# Editing a nanobody against a lipocalin-like protein

The nanobody covered a surface made mostly of β-strands, with adjoining loops, on a lipocalin-like domain-containing protein from Flavobacteriaceae. Valine and isoleucine side chains lay there among serines, threonines and several charged residues. Every structure and every effect on binding described here was computed rather than measured.

Target sequence: MKKLLLLLTISLTMSCNDSKYAEAIVGEWECVSWIDTASSKEKCNNNAYFSFKKDMTYTSKVGAQETNGIYKIVDGVLYSTPKDKLEIAVEINTLNADTLSFTMSRSGNEEILTLIKKK

Starting nanobody: EVQLVESGGGLVQAGGSLRLSCAASGSVSSIIFMGWYRQAPGKQRVVVASITSDGDAIYSNSVKGRFTISRDNAKNTVYLQMNSLKPEDTAVYYCWLILRKKTRYWGQGTQVTVSS

Folding the sequences together gives this model.
């Protein structure tokens, strides 16, 4: 009885930037700038807070809205899937050891959120 | 113990250009975020532009395409090149920065006046 053992090697290809982003995003982030680009209004007074964990889960508080879910970073895009909701994709502008900035669309307006890593 | 010194403001005709500079001195450590706000007479202070330590620039829509922010990390200096100036750009322009410990510092402001 011949059994052909087929080893499927799954190649996980990540760019160097994706691997650095995955390490850099882990931690807790506080708002320092939340600009509505149309009105020039600064909105950080509403508090925005994000916590990303190594297990690919996150929690966030944006204004009065608290959210938790899962996330991934692929090709410079942050994908987040809030619990029981559809996946949201935002383009990362900056992510390094102390700064996270991304662009989101709200009510047809572009908003840019900039966060500083706590600790 | 951080001082910010703005320069480059003044009076200019509509369509003209100005370049603002803001140099940080004193107990300056790692500067992670720098930018410019402006305040027109009788209005609240609003965002003009900001720039991350990696050089990524953020603009309000009212200045995008006309203004350019840049920074020189070695000199702890931020610049604002203002082209195609309009009377509605008339304001006091304030530079600011944020250090790694999240302390924000403000400059004294520099007047920009754009006449028609």
């Amino acid at each position: 009885m011949k059994k052909l053992l087929l080893l499927l090697t799954i190649s996980l290809t990540m760019s160097c930037n994706d691997s650095k982003y995955a390490e850099a995003i882990v931690g807790e982030w506080e708002c320092v700038s939340w600009i509505d680009t149309a009105s020039s209004k600064e909105k950080c007074n509403n508090n925005a807070y994000f916590s990303f964990k190594k297990d690919m889960t996150y929690t966030s508080k944006v204004g009065a809205q608290e959210t938790n879910g899962i996330y991934k970073i692929v090709d410079g895009v942050l994908y987040s899937t809030p619990k029981d909701k559809l996946e949201i994709a935002v383009e990362i502008n900056t992510l390094n050891a102390d700064t996270l900035s991304f662009t989101m669309s709200r009510s047809g307006n572009e908003e840019i959120l900039t966060l500083i890593k706590k600790k | 113990e951080v001082q910010l010194v703005e320069s480059g403001g003044g009076l200019v005709q509509a369509g003209g250009s100005l370049r603002l500079s803001c140099a940080a001195s004193g107990s300056v450590s790692s500067i992670i975020f720098m930018g410019w706000y402006r305040q027109a007479p009788g209005k609240q202070r609003v965002v003009v532009a900001s720039i991350t330590s990696d050089g990524d620039a953020i603009y309000s829509n009212s200045v995008k395409g006309r203004f350019t922010i840049s920074r020189d990390n070695a000199k702890n200096t931020v610049y604002l090149q203002m082209n195609s100036l309009k009377p509605e750009d008339t304001a006091v322009y304030y530079c600011w920065l944020i250090l790694r410990k999240k302390t924000r510092y403000w400059g004294q402001g520099t007047q920009v006046t754009v006449s028609s």

Residues are numbered sequentially along each chain, not by an antibody scheme. The nanobody used its framework as well as its three binding loops, CDR1 to CDR3. Each variant was built on and compared with the reference, the best design up to that point, which at first was the starting nanobody.

## 1. Phe33→Ser and Lys102→Ile

Phe33→Ser in CDR1 and Lys102→Ile in CDR3 gave a variant predicted to bind much more weakly. Phe33 had rested against the target's Ser33 and Thr114, while Lys102 had touched target Ile116 and formed a salt bridge with target Glu30. The variant could not be placed reliably on the target. Losing the ring, the positive charge or both may have been responsible.

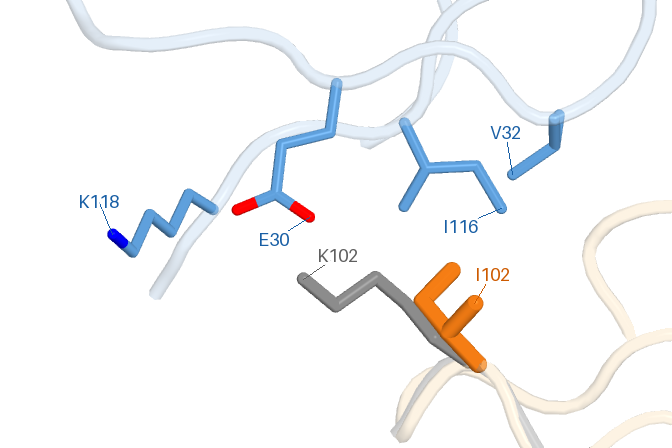
Lys102→Ile is overlaid on the reference pose, with the old side chain gray, the new one orange, and target Glu30, Val32, Ile116 and Lys118 blue. Only one of the repeated predictions is pictured each time, with dashes for its possible hydrogen bonds; the discussion ignores those that don't recur across predictions.

## 2. Ile32→Val and Arg100→Leu

Ile32→Val in CDR1 and Arg100→Leu in CDR3 were together predicted to be tolerated, and the reference stayed. The nanobody's new valine kept isoleucine's contact with target Ile116, and leucine lay against target Asp98 as arginine had. Nanobody Thr52 and Asp54 gained contacts with target Thr94, without net benefit. A slightly smaller hydrophobic residue apparently sufficed at position 32.

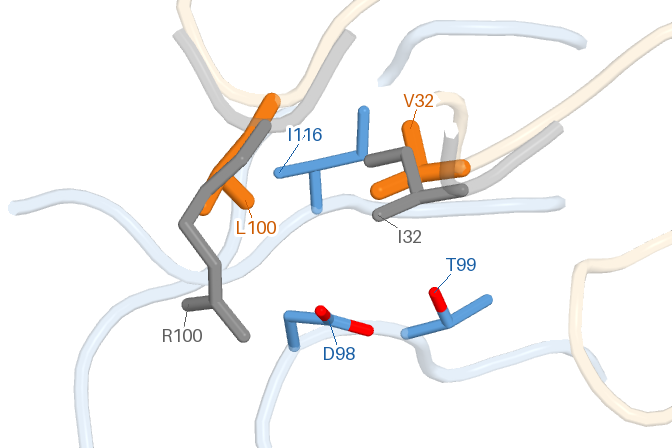
Ile32→Val and Arg100→Leu are shown with target Asp98, Thr99 and Ile116.

## 3. Ile32→Lys and Arg100→Leu

Pairing Ile32→Lys with Arg100→Leu was predicted to be severely damaging. The original residues had met target Ile116 and Asp98, but no dependable arrangement emerged for their replacements. This variant differed from variant 2 only at position 32, which implicated the lysine. A charged group probably suited the nonpolar target Ile116 poorly.

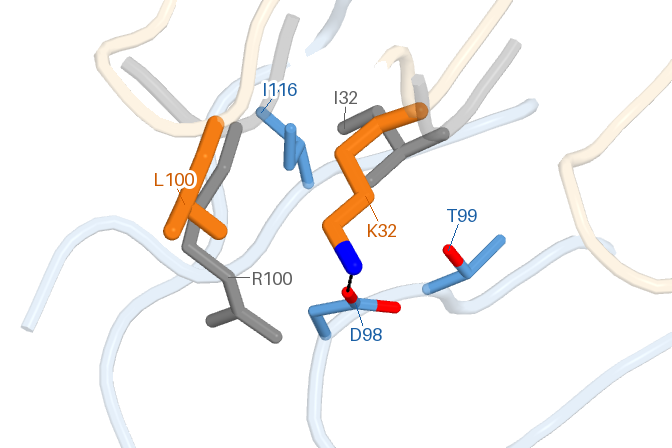
Ile32→Lys and Arg100→Leu appear beside target Asp98, Thr99 and Ile116.

## 4. Ile32→Glu

With Ile32→Glu alone, the nanobody was predicted to bind far more weakly. The edit replaced the hydrophobic partner of target Ile116, and the resulting complex was too uncertain to interpret. Charges of both signs had now fared badly here, suggesting a cost for drawing any charged group out of water at this spot.

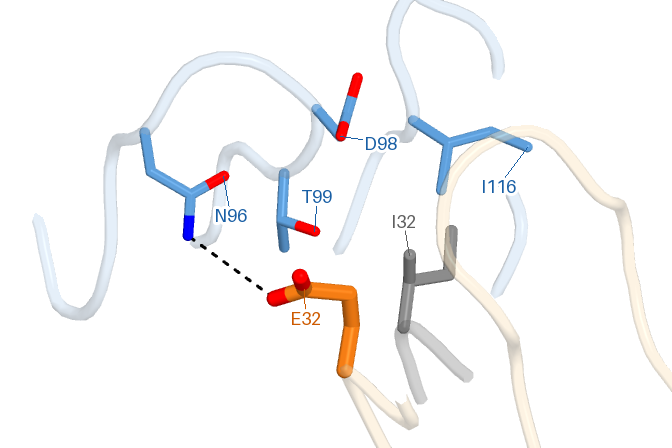
Ile32→Glu is shown near target Asn96, Asp98, Thr99 and Ile116.

## 5. Thr52→Leu

The CDR2 edit Thr52→Leu left predicted binding about the same and was not kept. Threonine had only grazed the target's Thr94 and Thr99, whereas the longer leucine settled against Thr99. That closer contact brought no clear advantage in this reference.

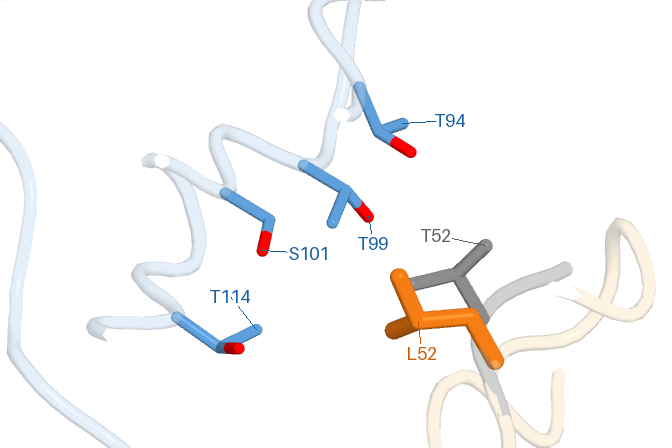
Thr52→Leu appears with target Thr94, Thr99, Ser101 and Thr114.

## 6. Ser53→Thr and Ile98→Leu

The combination of Ser53→Thr in CDR2 and Ile98→Leu in CDR3 was predicted to be damaging. Ser53 had been just within reach of target Asp98, and Ile98 had leaned on target Val32. Both edits were conservative but altered side-chain branching, which can disturb a close fit. With the variant's placement uncertain and neither edit tested alone, the cause remained open.

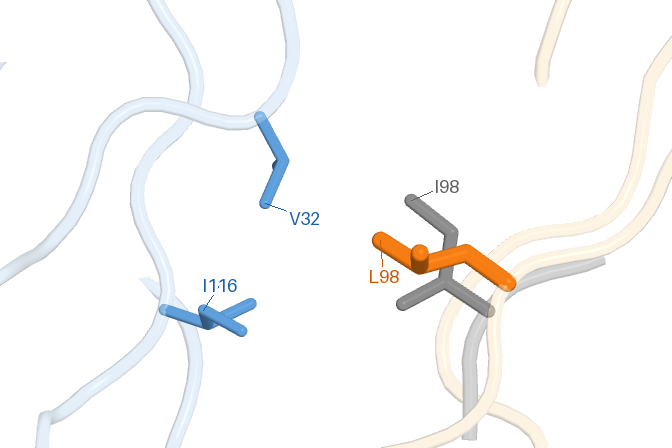
Ile98→Leu is shown beside target Val32 and Ile116.

## 7. Asp54→Leu

Asp54→Leu in CDR2 produced a nanobody predicted to bind much more weakly. Aspartate had made a hydrogen bond to Asn96 in a target loop, which a leucine side chain cannot do. No trustworthy model of the new contacts was obtained, but a hydrophobic group was plausibly a poor match for this polar patch.

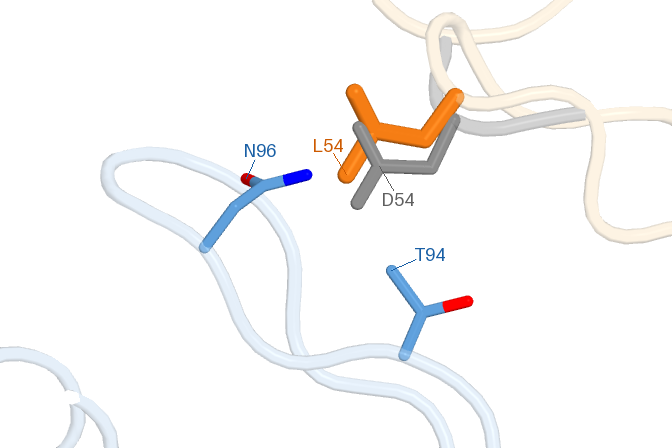
Asp54→Leu is overlaid on the reference pose near target Thr94 and Asn96.

## 8. Phe33→Ile and Asp56→Val

The variant carrying Phe33→Ile in CDR1 and Asp56→Val in CDR2 was predicted to bind more tightly and became the reference. Ile33 kept the contact with target Thr114 but gave up the one with target Ser33. Val56 merely brushed the target's Asn93 and Thr94, losing aspartate's hydrogen bond to Thr94, while nanobody Asp54 gained a bond to that threonine.

Isoleucine may have fitted the strand surface better than a ring, or CDR2 may have benefited from its rearranged bonding. Neither edit could be credited separately.

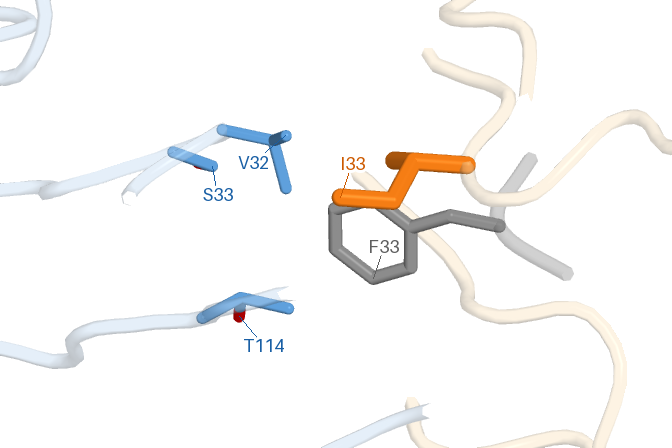
Phe33→Ile appears with target Val32, Ser33 and Thr114.

## 9. Tyr59→Phe

Tyr59→Phe in CDR2 was predicted to be tolerated and was not adopted. Either ring made only glancing contact with target Thr37, so the tyrosine hydroxyl seemed to contribute little. Nanobody Val47 lost a contact with target Glu42 at no evident cost.

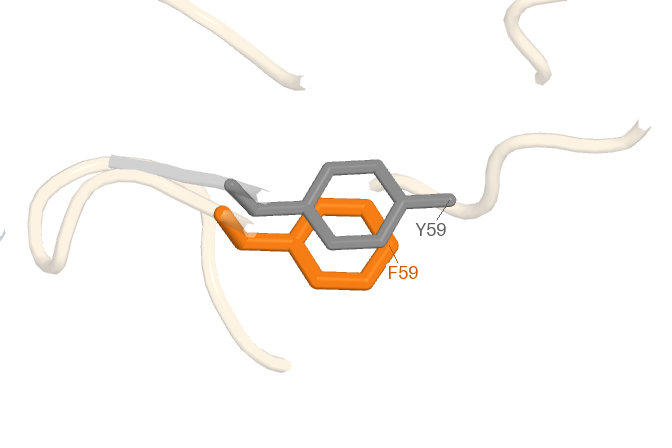
Tyr59→Phe is shown with no target residue close enough to draw.

## 10. Lys102→Arg

Predicted binding was essentially unchanged by Lys102→Arg in CDR3, so lysine stayed. Arginine preserved the salt bridge to target Glu30 and the contact with target Ile116, though not the one with target Val32. Nanobody Tyr37 also stopped resting against target Glu42. Either positive residue appeared able to partner Glu30.

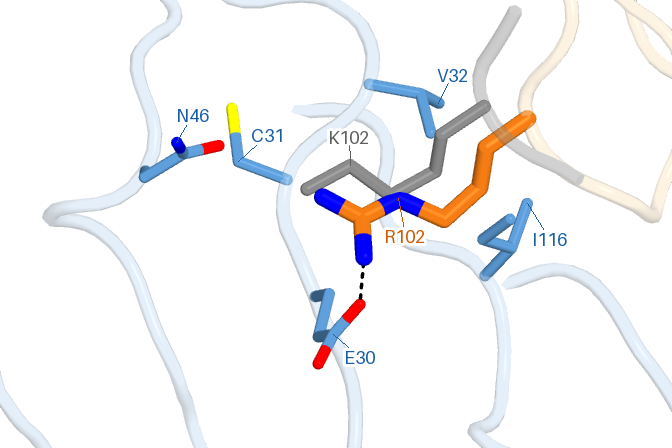
Lys102→Arg is shown among target Glu30, Cys31, Val32, Asn46 and Ile116.

## 11. Ile58→Trp

Ile58→Trp in CDR2 was predicted to be advantageous and was carried forward. Isoleucine had contacted the target's Ile35 and Ile112. Tryptophan kept Ile112, exchanged Ile35 for target Thr37, and formed a hydrogen bond to target Glu110. Its broad ring and NH donor probably suited a place where nonpolar surface adjoined an acidic group.

The nanobody also shifted. Its Val47 and Thr52 gained hydrogen bonds to target Ser40 and Thr94, respectively, and its Arg100 reached target Ile116. Framework residues Tyr37 and Val46 lost their hold on target Glu42 and Ser40. The gain may therefore have reflected the whole rearrangement.

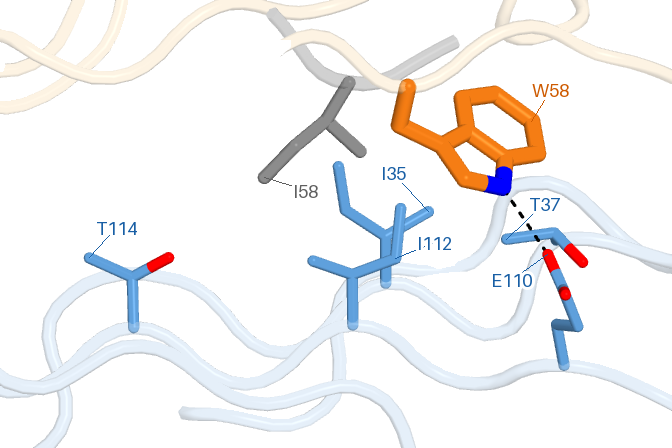
Ile58→Trp appears with target Ile35, Thr37, Glu110, Ile112 and Thr114.

## 12. Arg100→Lys and Lys102→Arg

After the CDR3 edits Arg100→Lys and Lys102→Arg, the nanobody was predicted to bind more weakly. In this reference, Arg100 formed a salt bridge with target Asp98 and a hydrogen bond to the backbone of target Lys117. It also touched the target's Ile116 and Lys119, despite the latter's like charge. Lys100 retained only the Asp98 interactions.

Arg102 maintained the bridge to target Glu30, while nanobody Arg104 lost packing against target Glu42. Because Lys102→Arg had been tolerated earlier, position 100 was the likelier cause, although the reference had since changed.

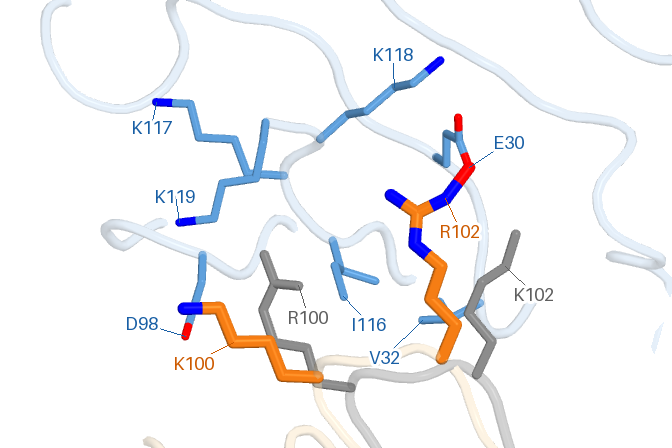
Arg100→Lys and Lys102→Arg are shown with target residues including Glu30, Asp98, Ile116 and Lys117.

## 13. Trp96→Val and Arg100→Met

Trp96→Val and Arg100→Met, both in CDR3, were predicted to be highly damaging as a pair. Trp96 had lain against target Ile35, whereas the small valine found no lasting contact. Methionine still touched target Asp98 but lacked arginine's salt bridge and backbone hydrogen bond.

The nanobody moved, gaining contacts with target Ser40 and Ile35 but losing the hydrogen bonds from its Thr52 and Trp58 to target Thr94 and Glu110. Either edit could have driven the decline.

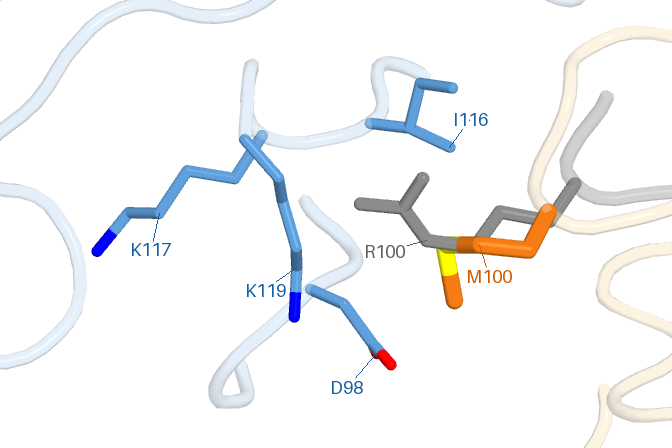
Arg100→Met appears beside target Asp98, Ile116, Lys117 and Lys119.

## 14. Thr52→Leu

Thr52→Leu, made on the current reference, gave a variant predicted to bind more tightly, and the edit was kept. Threonine's hydrogen bond to target Thr94 gave way to leucine packing against the same residue.

The identical edit had been neutral in variant 5, where leucine met target Thr99. The intervening edits and the shift in position may have offered it a better seat, illustrating how an edit's value can depend on its surroundings.

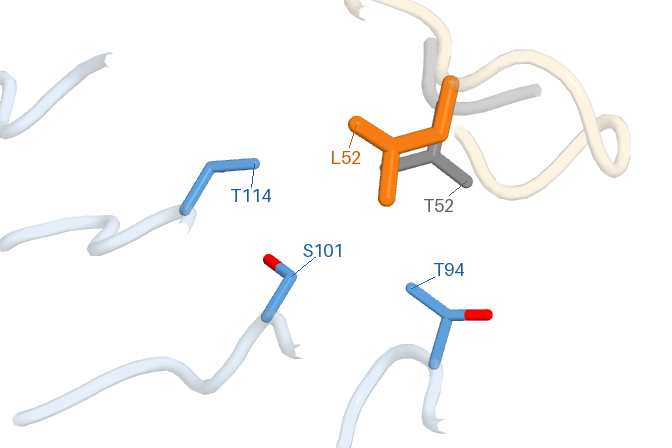
Thr52→Leu is shown with target Thr94, Ser101 and Thr114.

## 15. Ser30→Asp

Ser30→Asp in CDR1 was predicted to be tolerated, leaving the reference in place. Neither residue engaged the target consistently, which probably explained why the added charge mattered little. A contact gained between nanobody Trp96 and target Ile35 made no clear difference.

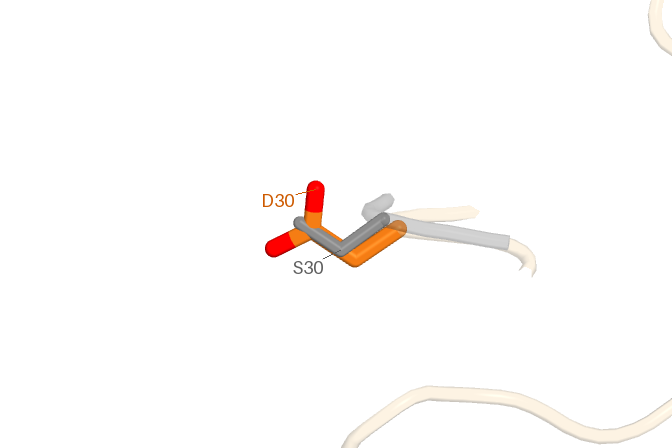
Ser30→Asp is shown without target residues, as none lay near enough.

## 16. Ile32→Glu and Arg100→Asn

Much weaker binding was predicted for Ile32→Glu combined with Arg100→Asn. Glutamate still lay against target Ile116, bringing charge to a nonpolar contact. The short asparagine lost arginine's interactions with the target's Asp98, Ile116 and Lys117.

The nanobody shifted, and new hydrogen bonds from its Asn61 to target Thr37 accompanied the loss of the bond from its Trp58 to target Glu110. Ile32→Glu had been very harmful alone in variant 4, so the asparagine's share was unclear.

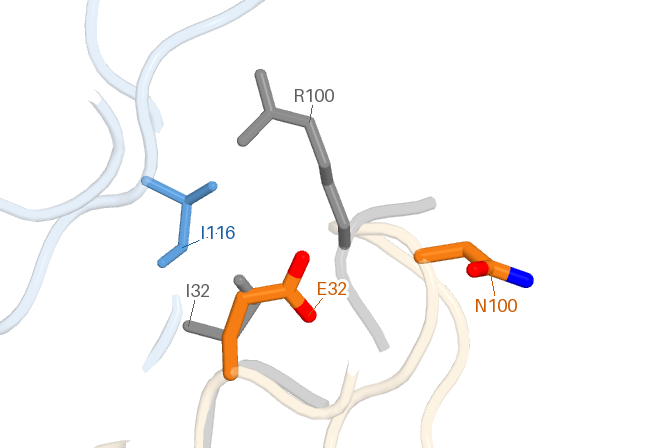
Arg100→Asn and Ile32→Glu appear near target Ile116, with the reference nanobody overlaid on the variant's pose.

## 17. Leu52→Ala

The Leu52→Ala variant was predicted to bind more weakly, so leucine remained in CDR2. Leucine had pressed against target Thr94, which alanine scarcely reached. Together with variant 14, this suggested that the position now benefited from a side chain large enough to fill the gap.

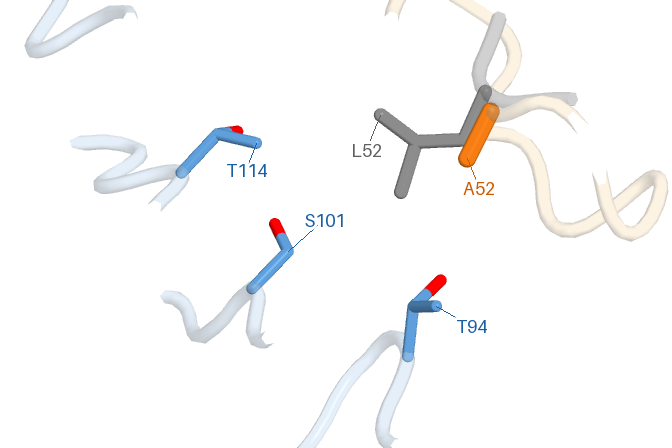
Leu52→Ala is shown beside target Thr94, Ser101 and Thr114.

## The resulting design

The best design was variant 14, carrying Phe33→Ile, Thr52→Leu, Asp56→Val and Ile58→Trp. It was predicted to bind much more tightly than the starting nanobody, although its interface was modelled with only moderate confidence.

Final nanobody: EVQLVESGGGLVQAGGSLRLSCAASGSVSSIIIMGWYRQAPGKQRVVVASILSDGVAWYSNSVKGRFTISRDNAKNTVYLQMNSLKPEDTAVYYCWLILRKKTRYWGQGTQVTVSS

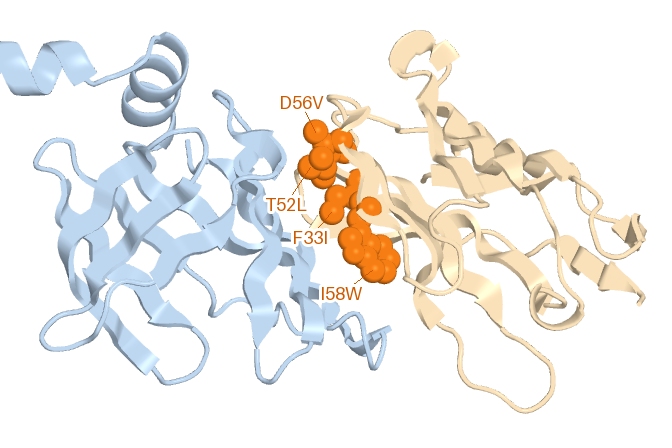
The final complex is shown with the target pale blue, the nanobody pale orange, and side chains differing from the start as orange spheres.

## What this target wants from a binder

In CDR1, the predictions favored hydrophobic residues: isoleucine or valine at position 32 against target Ile116, and isoleucine at 33 against target Thr114, the latter adopted only together with Val56. In CDR2, they favored Trp58 spanning target Thr37, Glu110 and Ile112, with hydrogen-bonding Asp54 beside target Thr94. Leu52 added useful packing once the other edits were present.

In CDR3, the favored design set positive residues against the target's acids, with Arg100 at Asp98, Lys102 at Glu30 and Arg104 at Glu42, while its Ile98 covered target Val32. Position 104 was never varied. Position 100 accepted leucine early on, but every later variant replacing its arginine fared worse, always alongside another edit.

The predictions argued against charge at nanobody position 32, leucine at 54 and alanine at 52. They also disfavored paired edits that combined a much smaller residue at 33 or 96 with the loss of a CDR3 salt bridge.